# Antibody variants against homogentisate 1,2-dioxygenase

The target is homogentisate 1,2-dioxygenase from Alphaproteobacteria, possibly one domain of it: MLLAALLLAQTAPCTAMDANLPAPLAGWTSSAPHPGLMLGHATTLDISGYAAMSRTDFTVTEAGMYGVALDQGGWIDVAPKGRASLTSVGHGHGPECSTIRKIVRFALKPGVYTLTLSKLTKAPRVMLIRDGG

The starting Fv (residues prefixed H: or L:, target residues unprefixed, each chain numbered sequentially): VH: QVQLVQSGAEVKKPGASVKVSCKASGYTFTLFEIHWVRQAPGQGLEWMGYIEPFLGFTKYAQNFQDRVTMTRDTSISTAYMELSRLRSDDTAVYYCAREILSDADADFLAYWGQGTTVTVSS VL: DIVMSQSPSSLSASVGDRVTITCKSSQSLYDSEADKDALAWYQQKPGKSPKLLIYWADKLESGVPDRFSGSGSGTDFTLTISSLQPEDFATYYCQQALSGYTFGQGTKLEIK

Backbone model:
């Protein structure tokens, strides 16, 4: 009885993580050698030892809806550089059978922004994506 | 002002498929996941899955994994749930529902469609 | 999947009574990111869609009367109606939102 339930729960969904990502997320699986945040390309950012935090700047050149994909729990803040954090406009899960835990969305205008990731448990893999584009 | 309007009642034979639509209005369709929940006559609520409408990926409840397909058409703000190989115990009311805006991953279903009755006659 | 068990399956009560309904999960619903338990309560009247009452175990949804309250943590949760009103006769469901979105089997609250 218990063994059958455990087998059912463990055998169904994921034999190859990140194998079937939607096209807009295809850059998640690339081994991007470039440090830093580039639209459509995943990167692993450095983590502060104490704060479990990572901070990086990025530039938006076209107004639009942007998503931040992250490989773990934790907090995603986006702020215009030197200003208070923006309110997100959308929150969602990553795809099933992917290492993307969540995607948080922001409406952004052109400008320079600071991405702050906090309450991290490991060096974060992160990707900036653009809605509709 | 958030509104979810579902397609009308369906009568199907065993072995057929049914596709229920859920048209959303009053918000930006691509920003929120749409869940599907069914309820057999006299029974409780059964979660079937969700679709993330911006990217189109889905998560299905285990017991529907091999028979359900959830899709959407962002140009008309509409989500769809298709259930194949119907049998008499698939007779139920099928609901779509939208999550609240949350500051975390968990979805809580505050906005519900009116329900679509699907009858599978043996 | 996380299994949700409600108790009792049904109960009879009078207007003005204090009512409690319990929900147990097969594993902890604590979400360390949110520092909250991923548990919701819904009300459903015959022929109607479900209505969200409580989310994050104890947070009251907008427009829900304050006679409704949620409590509990981890695996054990309670919905309380402090003074039952005629419109509260319905079926109540808990739902976990941590991994999947499974419902309890429901508790039917009837007029005594």

All structures and changes in binding here are computed rather than measured, and reflect a prediction of each variant's interface.

## Round 1: H:Leu55 to Val

For H:Leu55 to Val, predicted binding is lower than for the starting design. This CDR-H2 leucine rests against target Pro22, Pro24 and Leu25. Valine may be too short for that hydrophobic patch, though the variant has no reliable modelled placement to confirm this.

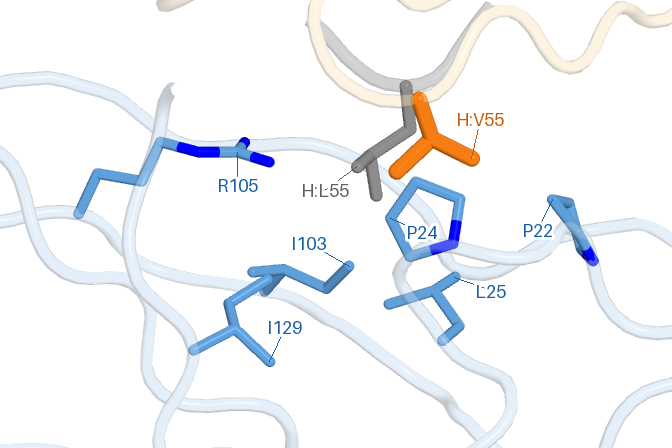
H:Leu55 to Val near target Pro22, Pro24 and Leu25, with the old side chain gray, the new one orange and target residues blue. Throughout, dashed lines are the polar contacts of just the one model drawn; the text follows the consensus of the predictions, so the two can differ.

## Round 2: H:Glu33 to Ser and H:Phe57 to Ile

When H:Glu33 to Ser and H:Phe57 to Ile are applied, binding is expected to weaken sharply. In CDR-H1, H:Glu33 hydrogen-bonds to the backbone and side chain of target His93, while H:Phe57 in CDR-H2 covers Pro22 and His93 through Pro95. Smaller residues probably loosen the hold on this loop, but the new complex is uncertain and neither replacement can be blamed alone.

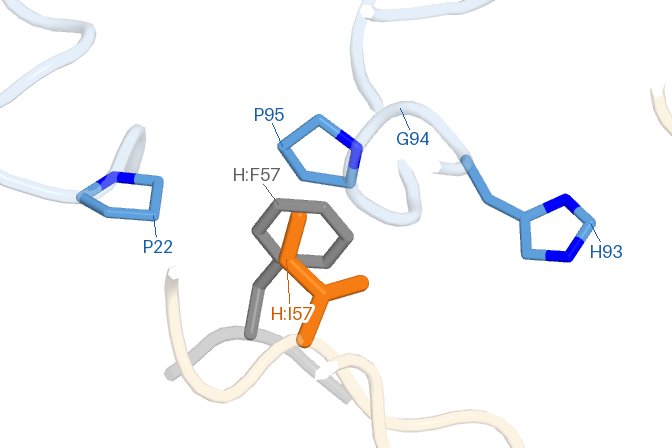
H:Phe57 to Ile beside target Pro22, His93, Gly94 and Pro95.

## Round 3: H:Ser102 to Asn

Carrying H:Ser102 to Asn, the antibody is predicted to bind about as well as the starting design. The CDR-H3 serine hydrogen-bonds to target His91 through its backbone, whereas asparagine only grazes that residue. The difference seems to cost little, and with nothing gained, serine stays.

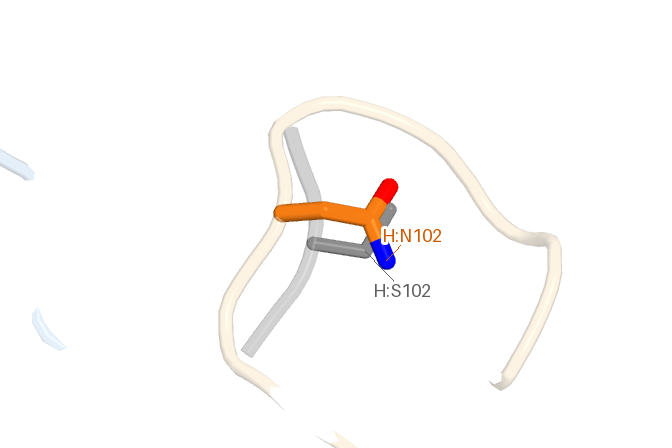
H:Ser102 to Asn, with no target residue close enough to draw.

## Round 4: H:Tyr50 to Val

For H:Tyr50 to Val, computed binding is far lower. The CDR-H2 tyrosine lies against target His93 and hydrogen-bonds to it. Valine has neither its reach nor its hydroxyl, which may matter in this version of the interface, although the variant cannot be placed with confidence.

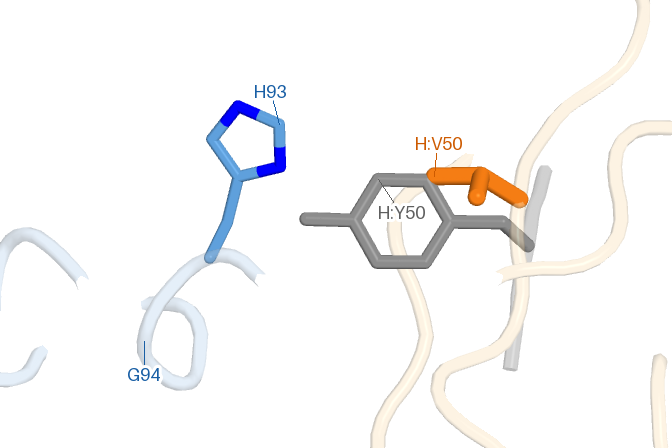
H:Tyr50 to Val near target His93 and Gly94.

## Round 5: H:Tyr50 to His

With H:Tyr50 to His applied, modelled binding weakens greatly, and again no dependable complex emerges. A smaller polar ring apparently cannot stand in for tyrosine against target His93 in this background. The starting sequence remains the best design so far.

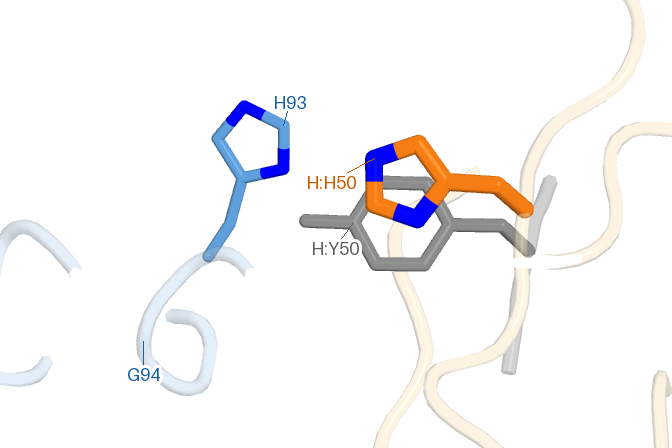
H:Tyr50 to His near target His93 and Gly94.

## Round 6: H:Asp103 to Gln

Carrying H:Asp103 to Gln, the antibody is predicted to be a far stronger binder. Aspartate at this CDR-H3 position hardly reaches target His91. Glutamine settles against Trp75, Ile76 and Val104 and hydrogen-bonds to the Ile76 backbone, while its own backbone bonds to His91 and Lys102. H:Leu31 also gains a backbone bond to His91.

A longer, neutral amide likely suits this site because it can satisfy a backbone group without burying a charge among hydrophobic residues. This becomes the best design so far.

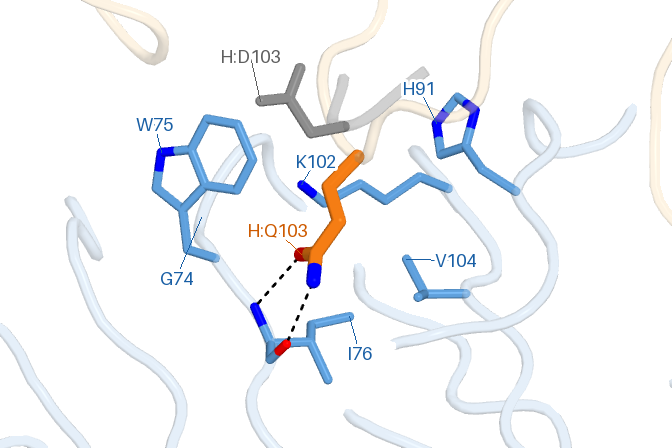
H:Asp103 to Gln among target Trp75, Ile76, His91, Lys102 and Val104.

## Round 7: H:Leu31 to Tyr and H:Ser102 to Tyr

For H:Leu31 to Tyr with H:Ser102 to Tyr, predicted binding is lower. In CDR-H1, H:Tyr31 retains leucine's contacts with target Met65, Val89 and His91 but loses Arg105. H:Tyr102 keeps the backbone bond to His91 and adds packing against Trp75. These mixed changes do not clearly explain the decline, and both replacements are dropped.

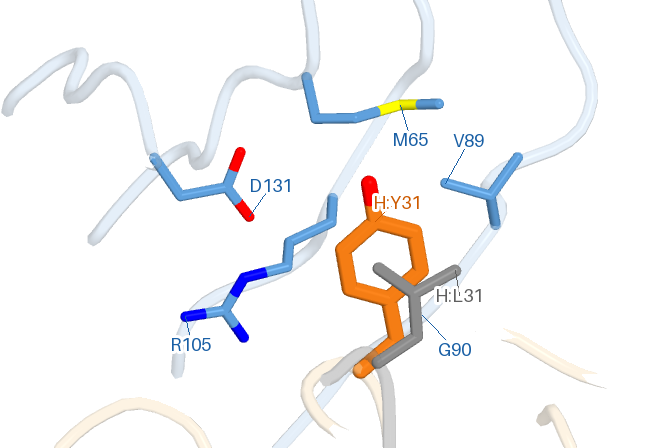
H:Leu31 to Tyr near target Met65, Val89 and Arg105.

## Round 8: H:Phe57 to Tyr and H:Glu99 to Lys

When H:Phe57 to Tyr and H:Glu99 to Lys are applied, binding is expected to strengthen. Tyrosine preserves the ring's packing along target His93, Gly94 and Pro95 and adds a hydrogen bond to the His93 backbone. In CDR-H3, lysine hydrogen-bonds to His91, which glutamate only brushes.

Nearby, H:Asp107 gains a hydrogen bond to the His93 side chain as H:Glu33 and H:Tyr50 lose theirs, and the salt bridge from H:Lys59 to Glu96 disappears. Either replacement could drive the gain, and both carry forward.

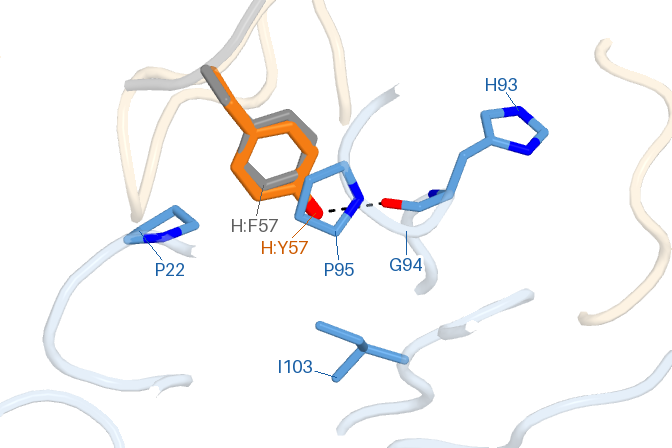
H:Phe57 to Tyr beside target Pro22, His93, Gly94 and Pro95.

## Round 9: H:Leu55 to Phe and H:Gln103 to Asn

Carrying H:Leu55 to Phe and H:Gln103 to Asn, the antibody is modelled as a weaker binder than the best design so far. Phenylalanine keeps leucine's partners and adds target Ile129. Asparagine keeps glutamine's hydrogen bonds and Trp75 contact but no longer packs against Ile76 or Val104. The shorter amide is a plausible cause, though the pair leaves that unresolved.

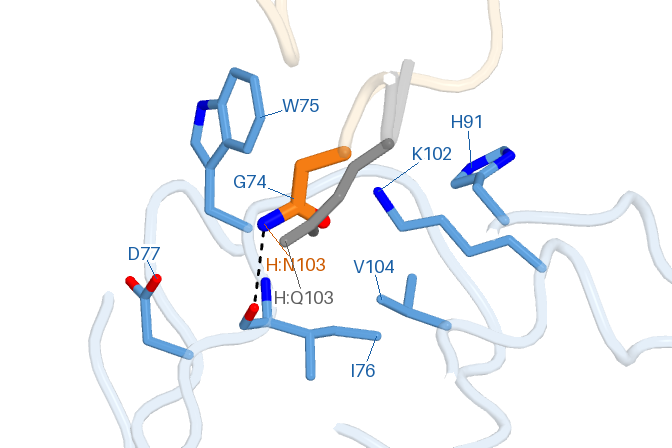
H:Gln103 to Asn among target Trp75, Ile76 and Val104.

## Round 10: H:Gln103 to Ser

For H:Gln103 to Ser, computed binding is far lower. Of glutamine's contacts, only the backbone bond to target His91 survives, and H:Leu31 and H:Lys99 lose their bonds to that histidine. Serine is probably too short to fill the space between Trp75, Ile76 and Val104.

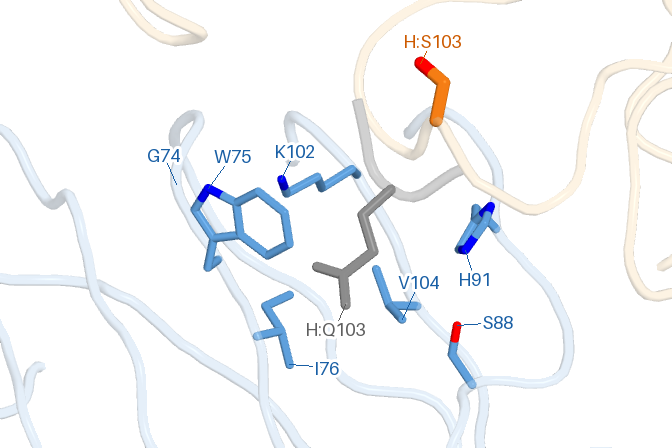
H:Gln103 to Ser near target Trp75, Ile76, His91 and Val104.

## Round 11: H:Gln103 to Glu

When H:Gln103 to Glu is applied, predicted binding weakens sharply. Glutamate still touches target Trp75 but loses the remaining packing and the hydrogen bonds. Its shape is nearly that of glutamine, which points to chemistry: a carboxylate cannot donate a hydrogen bond to a backbone carbonyl, and it is costly to remove from water.

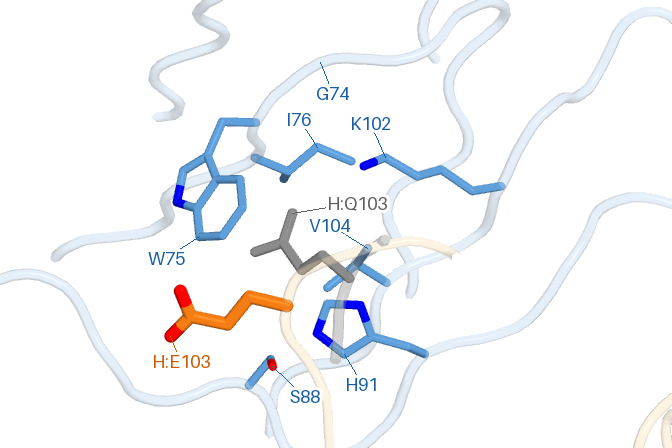
H:Gln103 to Glu near target Trp75, Ile76, Lys102 and Val104.

## Round 12: H:Ala104 to Gly and L:Asp37 to Asn

Carrying H:Ala104 to Gly and L:Asp37 to Asn, the antibody is expected to bind more weakly. Glycine gives up alanine's contact with target Trp75 and may make CDR-H3 more flexible. The CDR-L1 position has no consistent target contact with either residue, though an indirect effect remains possible.

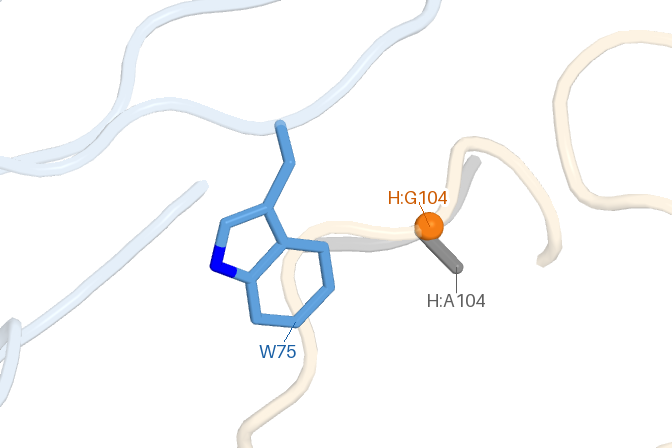
H:Ala104 to Gly beside target Trp75.

## Round 13: L:Glu33 to Leu

For L:Glu33 to Leu, predicted binding is about steady. Both residues at this CDR-L1 position touch target Gly73. Leucine trades the salt bridge to Lys102 for packing and a backbone hydrogen bond with Lys119. The exchange looks roughly even, and glutamate stays.

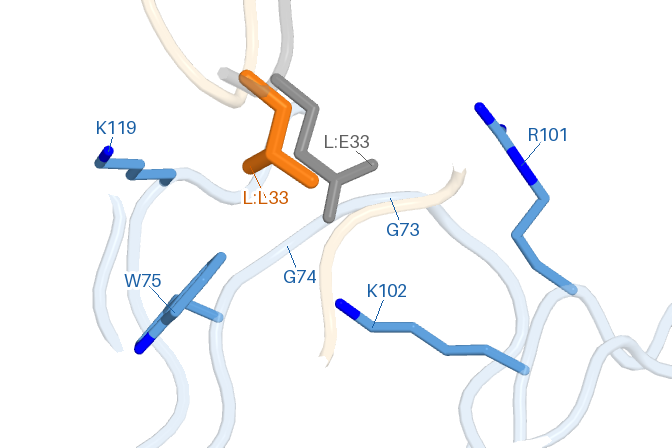
L:Glu33 to Leu near target Gly73, Lys102 and Lys119.

## Round 14: H:Tyr57 to Leu and H:Ala104 to Ser

With H:Tyr57 to Leu and H:Ala104 to Ser applied, modelled binding weakens. Leucine touches target Pro22 and Pro95 but loses His93 and Gly94, including the hydrogen bond. Serine leaves Trp75 and only skims His91. Either loss could account for the result.

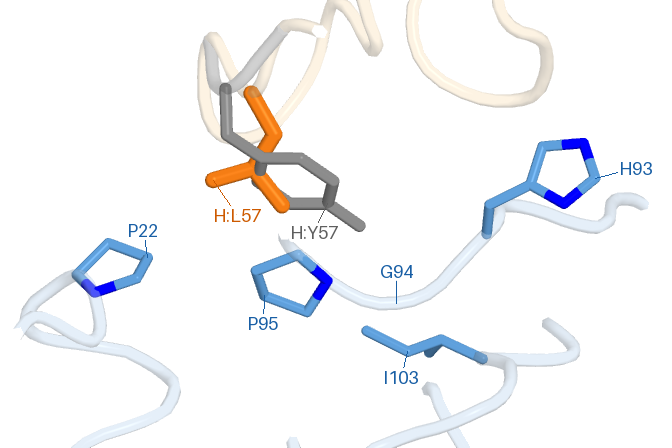
H:Tyr57 to Leu beside target Pro22, His93, Gly94 and Pro95.

## Round 15: H:Gln103 to Phe

Carrying H:Gln103 to Phe, the antibody is predicted to be a far weaker binder. Phenylalanine retains target Trp75 and the backbone bond to His91 but loses Ile76, Lys102 and Val104. Hydrophobic bulk apparently cannot replace a slender side chain with a polar tip. The round 8 variant remains the best design so far.

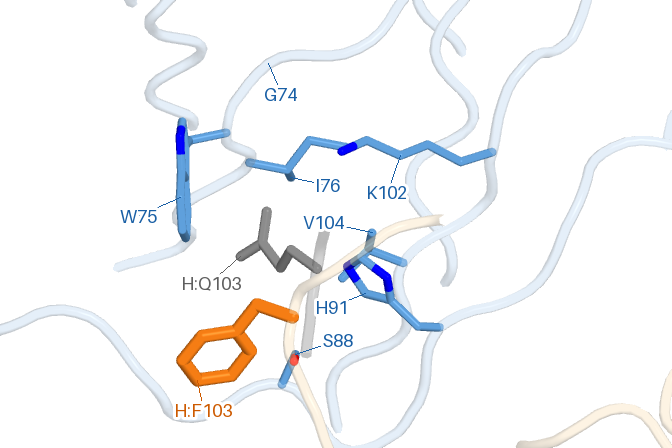
H:Gln103 to Phe among target Trp75, Ile76, His91 and Val104.

## Round 16: H:Tyr50 to Ser and H:Glu52 to Asn

For H:Tyr50 to Ser with H:Glu52 to Asn, predicted binding is higher, and both are kept. The local CDR-H2 contacts do not explain why: serine loses the packing against target His93, and asparagine gives up a salt bridge to Arg105 while only grazing Gly92 and His93.

The benefit may lie elsewhere, as the H:Thr30 backbone now bonds to Arg105, H:Phe32 reaches Val89, and H:Glu33 regains its bond to the His93 side chain. Unlike in rounds 4 and 5, H:Tyr50 has already lost its hydrogen bond and H:Gln103 is in place, which may make the tyrosine dispensable.

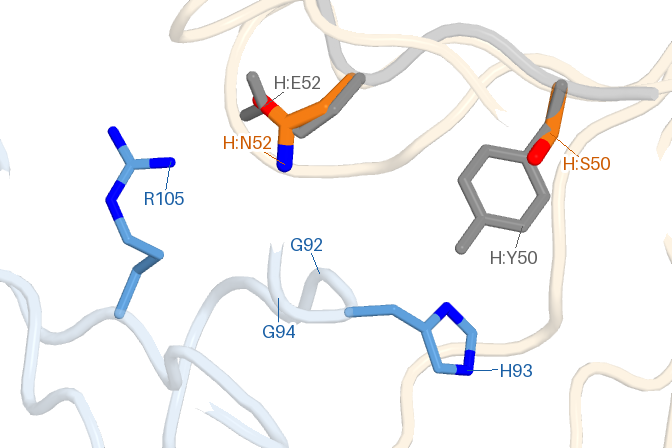
H:Tyr50 to Ser and H:Glu52 to Asn near target Gly92, His93, Gly94 and Arg105.

## The final design and what the target favors

The round 16 variant is the best overall, with a confidently modelled interface and far better predicted binding than the start. It carries H:Tyr50 to Ser, H:Glu52 to Asn, H:Phe57 to Tyr, H:Glu99 to Lys and H:Asp103 to Gln.

Its sequence is: VH: QVQLVQSGAEVKKPGASVKVSCKASGYTFTLFEIHWVRQAPGQGLEWMGSINPFLGYTKYAQNFQDRVTMTRDTSISTAYMELSRLRSDDTAVYYCARKILSQADADFLAYWGQGTTVTVSS VL: DIVMSQSPSSLSASVGDRVTITCKSSQSLYDSEADKDALAWYQQKPGKSPKLLIYWADKLESGVPDRFSGSGSGTDFTLTISSLQPEDFATYYCQQALSGYTFGQGTKLEIK

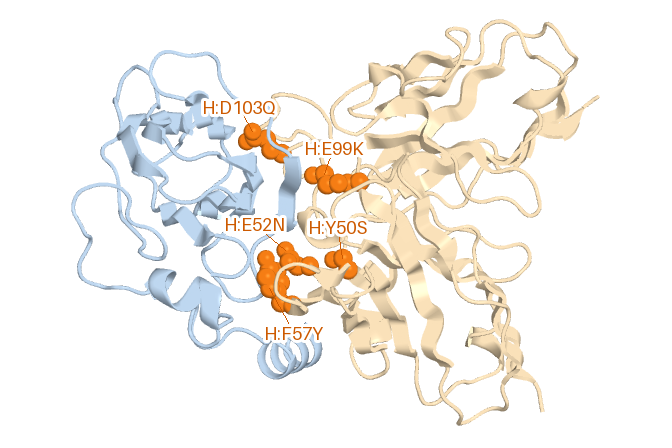
The final complex, with the target pale blue, the antibody pale orange and side chains that differ from the start as orange spheres.

The predictions most clearly favor H:Gln103, a neutral amide long enough to pack among target Trp75, Ile76 and Val104 while bonding to the backbone. Along His91 to Pro95, they favor hydrogen-bonding partners at H:Glu33 and H:Lys99 and an aromatic ring at H:Tyr57, though that evidence comes from paired replacements. Modest hydrophobic residues appear to suit the surrounding patches: H:Leu31 on Met65 and Val89, H:Leu55 on Pro22, Pro24 and Leu25, and H:Ala104 near Trp75. H:Phe54 against Arg105 and the salt bridge from H:Asp105 to Arg101 also form part of the interface but are untested.

The predictions disfavor acidic, short or aromatic residues in place of H:Gln103, and valine in place of H:Leu55, while L:Glu33 tolerates leucine. They favor replacing H:Tyr50 only as serine alongside H:Asn52 in the remodelled interface, so judge that position together with its neighbors.